Researcher: The binder covers a methionine-rich surface, bordered by lysines and an arginine, on a bacterial SCP2 domain-containing protein.

The target sequence is: MKYTTIALAALAVLASTAHAAPAMMSAEWTAQACDAWNKDATLTTGLADSWIKNDKDRGYKIIHLYRTDCGEETQTELKLVAKDGKAMCVYGGAVKNAKMDHDVDYTMHATTERWNEMGAGEYGPMKAMMFGRLKFTGPKMEAMGVMGPFEAFLRLPGKIAGDKACPAK

The starting design, a 73-residue minibinder, is: NGLTEEEAEEMFEKLFKKYMKKLRKIKKVDEKERKKLYKKIRKGFDKVFKKNGLELFEEHADAFVQYMLSTTL

A model of the two together, with the target as the first chain:
Amino acid sequence: MKYTTIALAALAVLASTAHAAPAMMSAEWTAQACDAWNKDATLTTGLADSWIKNDKDRGYKIIHLYRTDCGEETQTELKLVAKDGKAMCVYGGAVKNAKMDHDVDYTMHATTERWNEMGAGEYGPMKAMMFGRLKFTGPKMEAMGVMGPFEAFLRLPGKIAGDKACPAK
Amino acid sequence: NGLTEEEAEEMFEKLFKKYMKKLRKIKKVDEKERKKLYKKIRKGFDKVFKKNGLELFEEHADAFVQYMLSTTL
């Protein structure tokens, strides 16, 4: 009887920790996405040439993200800079820092289901854009010039544990 | 008539490559000719998708054709 009680308590603790993942595209999730960006050579080197430099001399580019079914108010922010010849993420979290300029910055959204499909690699950015599964405000021509890195970016939701609940606030 | 979106993506990519080959062979166009090429290519995509009961997302279809023209002409 004592061993069964201990085993039940241990299982309950493990089950609790298994549900501790941050909500997908929450501030905490987006901080992890920033770290994952910096570990992805396709992103850091593939965007280092013209993409990161097209910033209107501000020294950064901004990407905002949200799940369409959770609402635009749940968006979060990635800040990218040129550093050591690479496109590096220096911030991931709640929207706070730079004024958006959609001539050079991006606000991207898709439903939770579509983000999961892209993260799983079910299709690339061309199909996602063609059928409106990914929508964004931002420089369309610039994005199309970097399809390889763009695909690597869309794969990030598949590399970061994220809960189904909508982000708070 | 059940063309899947995966099959439609393959058709789009094939048509994209076909038009890119044709555009690469064109040396110089003025603004009027560029506009005619845009309309022709755009109608070609729209026809293929409409024939298969699918619609392209308009904003991004426009961006695809503008990209094709800007990188070849």
């Amino acid at each position: 009887m004592k061993y069964t009680t201990i085993a039940l308590a241990a299982l309950a603790v493990l089950a609790s920790t298994a549900h501790a993942a941050p909500a997908m595209m929450s501030a905490e999730w987006t901080a992890q996405a920033c770290d994952a960006w910096n570990k992805d050579a396709t992103l850091t080197t593939g965007l280092a040439d013209s993409w990161i430099k097209n910033d209107k001399d501000r020294g950064y580019k901004i990407i905002h993200l949200y799940r369409t079914d959770c609402g635009e108010e749940t968006q979060t922010e990635l800040k990218l800079v040129a550093k050591d010849g690479k496109a590096m993420c220096v911030y991931g979290g709640a929207v706070k820092n730079a004024k958006m300029d959609h001539d050079v910055d991006y606000t991207m959204h898709a439903t939770t289901e579509r983000w999961n499909e892209m993260g799983a690699g079910e299709y690339g950015p061309m199909k996602a854009m063609m059928f409106g599964r990914l929508k964004f405000t931002g420089p369309k021509m610039e994005a199309m010039g970097v399809m390889g890195p763009f695909e690597a970016f869309l794969r990030l939701p598949g590399k970061i544990a994220g809960d189904k609940a909508c982000p708070a606030k | 008539n059940g063309l899947t979106e995966e099959e439609a993506e393959e058709m789009f990519e094939k048509l994209f490559k076909k038009y890119m080959k044709k555009l690469r062979k064109i040396k110089k166009v003025d603004e009027k000719e560029r506009k005619k090429l845009y309309k022709k290519i755009r109608k070609g995509f729209d026809k293929v998708f409409k024939k298969n009961g699918l619609e392209l997302f308009e904003e991004h279809a426009d961006a695809f054709v503008q990209y094709m023209l800007s990188t070849t002409l």

Modeller: All structures and changes in binding here are computed, not measured. The binder's helices lay hydrophobic side chains over target Met126, Met130, Phe131 and Met144, while its glutamates pair with target Lys127, Arg133 and Lys140.

Researcher: If Leu54Phe, in a binder loop, is the only difference from the start, does binding stay the same?

Modeller: No, it is predicted to increase, and the swap is kept. Leu54 only grazes target Phe131, and Phe54 makes no lasting contact at this stage. Nearby, binder Leu56 gains contact with Phe131, while Glu59 stops resting against target Lys140. The larger ring may help indirectly by repositioning the loop.

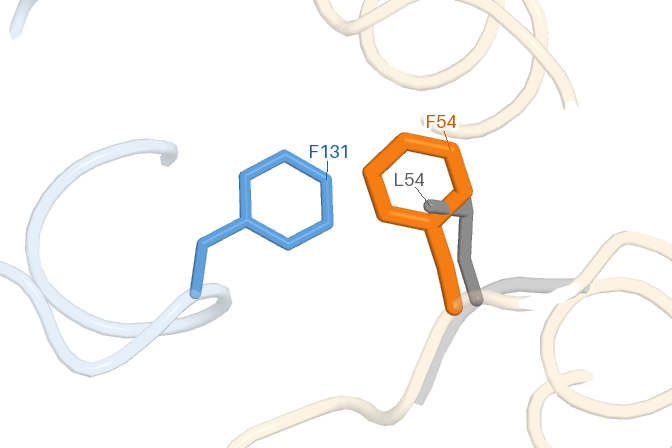
Leu54Phe near target Phe131, with the old side chain gray, the new one orange and the target residue blue. In every panel, a dashed line is a polar contact in that particular model; the description keeps to bonds found in a majority of the models.

Researcher: Is the Phe12Val version, changed in the first helix, better than the best design so far?

Modeller: Yes, it is the better binder in the predictions, and it carries forward. Phe12 lies against target Met126 and Met130, whereas valine meets Met130 and Phe131. Binder Glu13 and Phe16 take over Met126, and the salt bridge to target Lys127 passes from Glu9 to Glu13. A smaller hydrophobic side chain may let its neighbours approach.

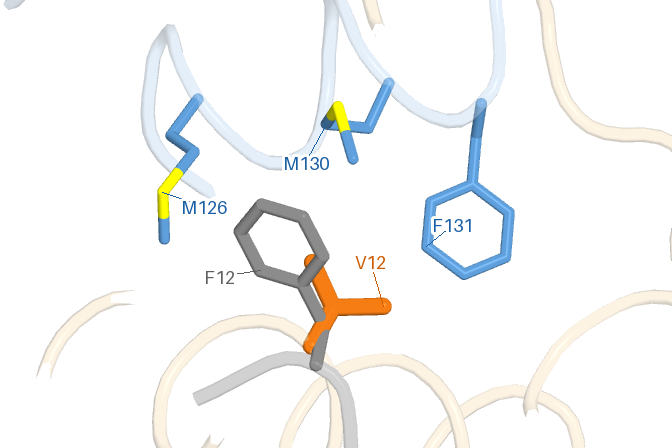
Phe12Val with target Met126, Met130 and Phe131.

Researcher: Is binding preserved with Ala8Val/Glu13Gln, in the same helix?

Modeller: No, predicted binding is reduced, so both are dropped. Position 8 touches target Phe131 either way, but neutral Gln13 loses the salt bridge to target Lys127 and most contact with Met126. Binder Glu9 also lets go of target Phe131 and Arg133. Lost charge pairing is a plausible cause, though the trial does not separate the swaps.

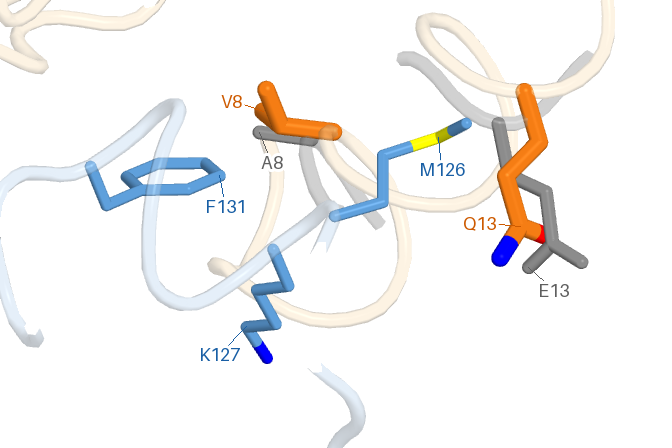
Ala8Val/Glu13Gln with target Met126, Lys127 and Phe131.

Researcher: Does Glu5Arg/Phe57Ser leave binding unchanged?

Modeller: No, it is expected to decrease, and neither swap stays. In the first helix, Glu5's salt bridge with target Arg133 gives way to neighbouring positive charges. In the loop, Ser57 keeps the backbone hydrogen bond to target Met130 but loses the ring's contacts with Gly132 and Lys135. Either change could be responsible.

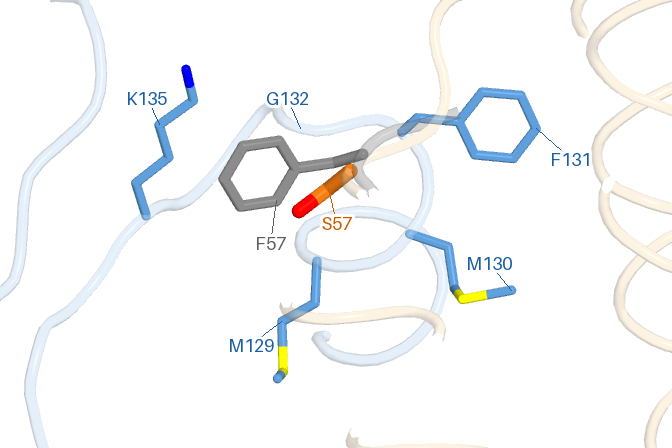
Phe57Ser with target Met130, Gly132 and Lys135.

Researcher: Does Ser70Leu, in the third helix, make a better binder?

Modeller: No, it is modelled as a poorer one, so serine stays. Both side chains merely brush target Met141, and the contacts do not explain the loss.

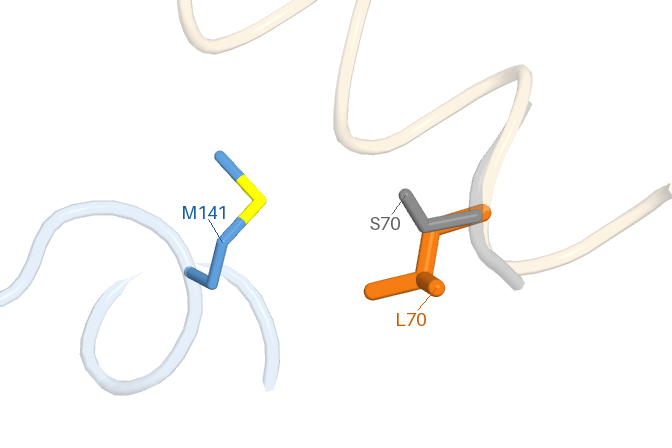
Ser70Leu near target Met141.

Researcher: Does binding hold up with His60Asn, earlier in that helix?

Modeller: No, predicted binding falls sharply, and histidine is retained. His60 hydrogen-bonds to the backbone of target Met129 and fits against Met129, Lys135 and Lys140. Asparagine keeps the Met129 interactions and also bonds to the backbone of target Leu134, but loses both lysines. This suggests that hydrogen bonds alone cannot replace the ring's fit.

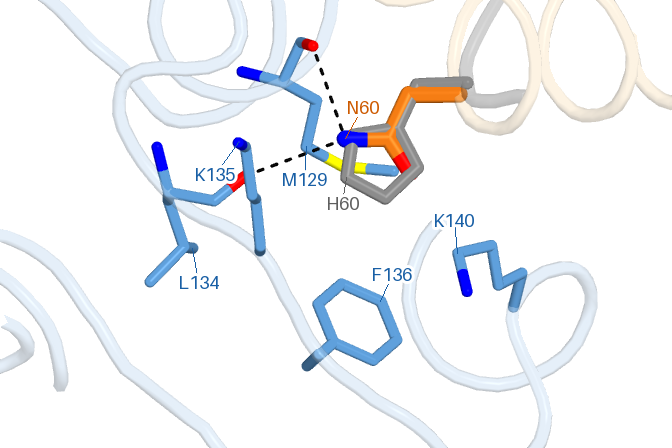
His60Asn with target Met129, Leu134, Lys135 and Lys140.

Researcher: With Phe64Tyr as the only difference, is binding the same?

Modeller: No, computed binding decreases greatly, and the swap is discarded. From the third helix, Phe64 nestles among target Met126, Met129, Met130, Met144 and Met147. Tyrosine loses Met129 and Met147, and binder Glu9 and Glu13 lose salt bridges. Its hydroxyl is probably costly to bury among methionines, which are poor hydrogen-bond partners.

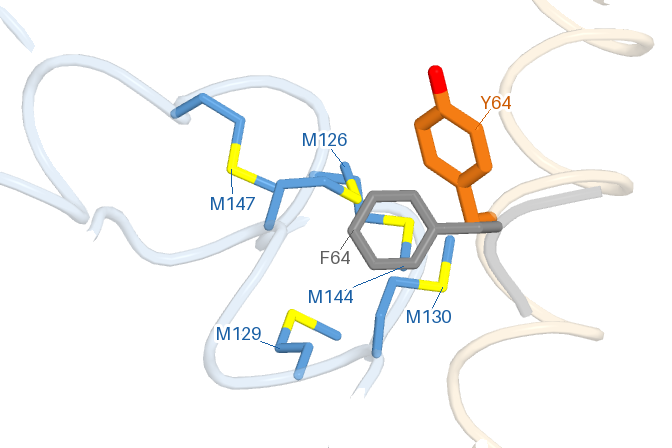
Phe64Tyr among target Met126, Met129, Met130, Met144 and Met147.

Researcher: Is the Glu9Arg version better than the best design so far?

Modeller: No, it is predicted to be a far poorer binder, so glutamate stays. Glu9, in the first helix, touches target Lys127 and Phe131 and forms a salt bridge with Arg133. Arginine retains only the Lys127 contact. A positive side chain likely suits this already positive edge badly.

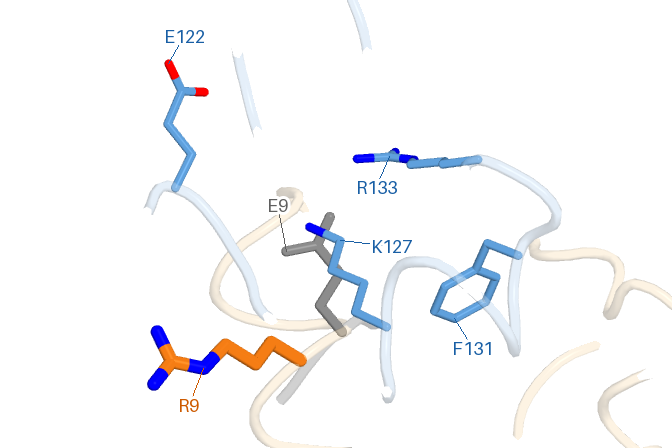
Glu9Arg with target Glu122, Lys127, Phe131 and Arg133.

Researcher: Is binding preserved with Glu58Asp/Ser70Val, both in the third helix?

Modeller: Preserved and improved, by prediction, so both carry forward. Neither acid at position 58 engages the target consistently, and Val70 lacks serine's faint touch on target Met141. Elsewhere, binder Val12 gains target Met126, while Glu13 loses Met126 and Lys127, and Ala61 eases away from Met130. These shifts do not clearly explain the gain, and neither swap can be credited alone.

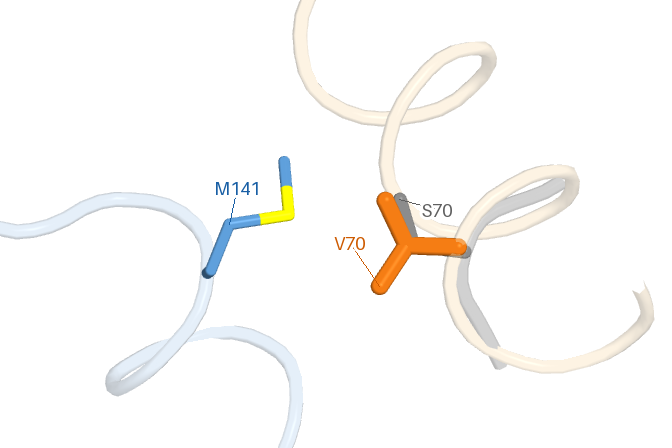
Ser70Val near target Met141.

Researcher: If Phe57Leu is added to that design, does binding remain the same?

Modeller: No, a large decrease is predicted, and phenylalanine stays. Leucine still reaches target Lys135, but loses the Gly132 contact and the backbone hydrogen bond to Met130. Serine kept that bond in the earlier paired trial, so the bond does not require a ring. Both replacements lose Gly132, suggesting that a flat ring suits the exposed backbone of this glycine.

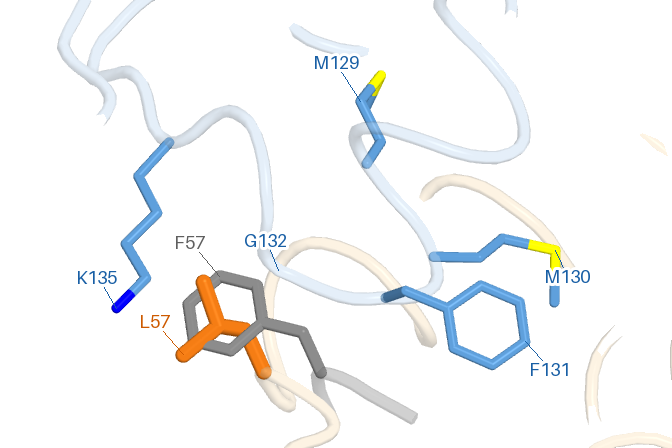
Phe57Leu with target Met130, Gly132 and Lys135.

Researcher: Does Ala61Gln, in the third helix, give a better binder?

Modeller: No, a much poorer one in the predictions, and it is set aside. Alanine skims target Met130, while glutamine finds no stable partner on the target, and binder Val12 loses target Met126. There may be little room for a longer polar side chain, though the contacts hardly account for so large a loss.

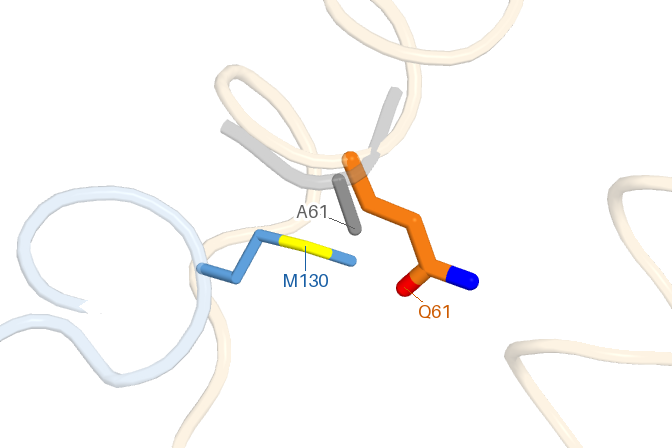
Ala61Gln near target Met130.

Researcher: Is binding maintained in the His60Tyr variant?

Modeller: No, modelled binding is greatly reduced, so histidine remains. Tyrosine keeps contact with target Met129, Lys135 and Lys140, but hydrogen-bonds to the backbone of Phe136 instead of Met129 and Leu134, histidine's partners in this design. Binder Phe57 also loses its backbone bond to target Met130. The longer side chain may push the neighbouring loop out of position.

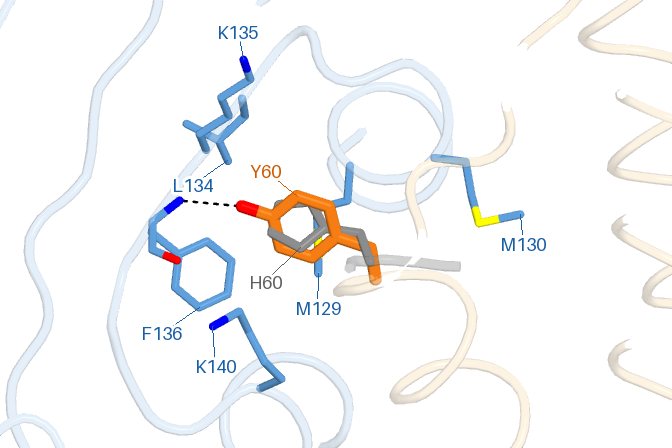
His60Tyr with target Met129, Leu134, Lys135, Phe136 and Lys140.

Researcher: Does Leu56Ile, in that loop, leave binding as it is?

Modeller: No, it is expected to increase, and the swap is kept. Leucine rests on target Met130 and Phe131, whereas isoleucine only grazes Met130, and binder Met11 now meets Phe131. Since position 56 itself loses contact, the benefit may come from how the surrounding residues settle.

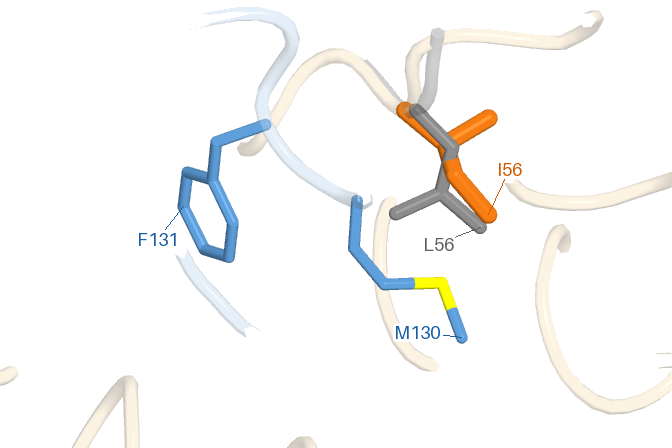
Leu56Ile with target Met130 and Phe131.

Researcher: Is Glu5Gln/His60Glu better than the best design so far?

Modeller: No, it is computed to bind far more poorly, and both swaps are dropped. Gln5 gives up Glu5's salt bridges with target Lys127 and Arg133. Glu60 gains one with target Lys135, but loses the Lys140 contact and the hydrogen bonds to the Met129 and Leu134 backbone. That fits the other His60 trials, although either swap could contribute.

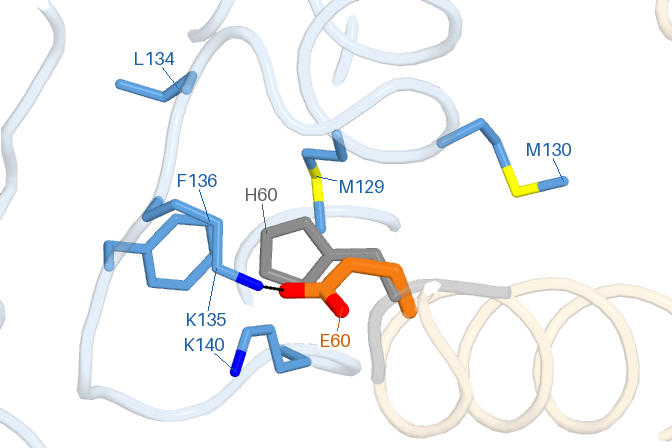
His60Glu with target Met129, Leu134, Lys135 and Lys140.

Researcher: Is binding preserved with Glu59Lys, in the third helix?

Modeller: No, predicted binding is reduced, so glutamate stays. Its salt bridge with target Lys140 disappears, and lysine makes no persistent contact in its place. Binder Phe49 and Ala61 gain contact with target Met130, apparently too little to offset the charge reversal.

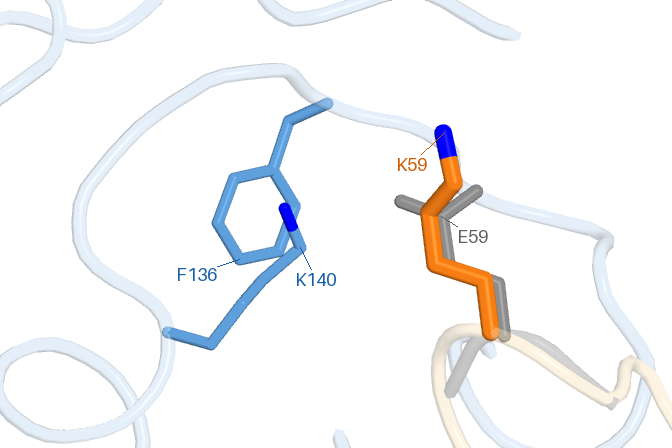
Glu59Lys with target Phe136 and Lys140.

Researcher: Which design is best overall?

Modeller: The one carrying Phe12Val/Leu54Phe/Leu56Ile/Glu58Asp/Ser70Val. It is predicted to bind far better than the start, with a confidently modelled interface.

Its sequence is: NGLTEEEAEEMVEKLFKKYMKKLRKIKKVDEKERKKLYKKIRKGFDKVFKKNGFEIFDEHADAFVQYMLVTTL

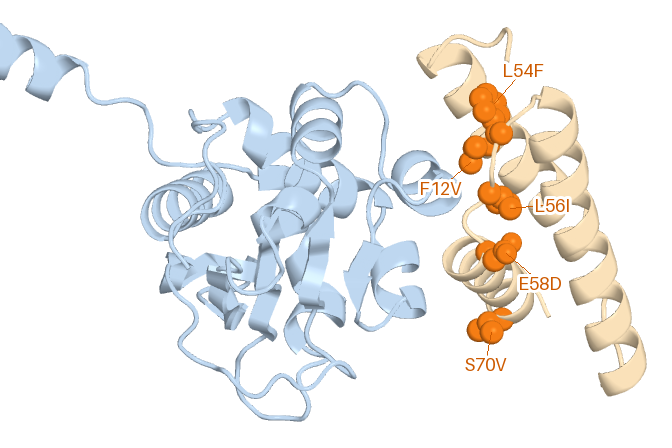
The final complex, with the target pale blue, the binder pale orange and side chains that differ from the start as orange spheres.

Researcher: What does this target want from a binder?

Modeller: The predictions favor a hydrophobic centre. Binder Phe64 sits among the methionines, Val12 and Phe16 cover target Met126, and Tyr67 covers Met141 and Met144. Binder Met11, Val12, Phe49 and, in the final design, Phe54 surround target Phe131. Bulk is not always better, since valine outperforms phenylalanine at position 12.

Beside that centre, they favor binder Phe57's flat ring over target Gly132, and His60, whose compact ring combines close fit with hydrogen bonds to the target backbone. At the rim, they favor acids: binder Glu9 and probably Glu5 near target Lys127 and Arg133, and Glu59 opposite Lys140. They argue against positive charges at those rim positions, a hydroxyl on Phe64, glutamine at 61, leucine at 70, and replacing Phe57 or His60.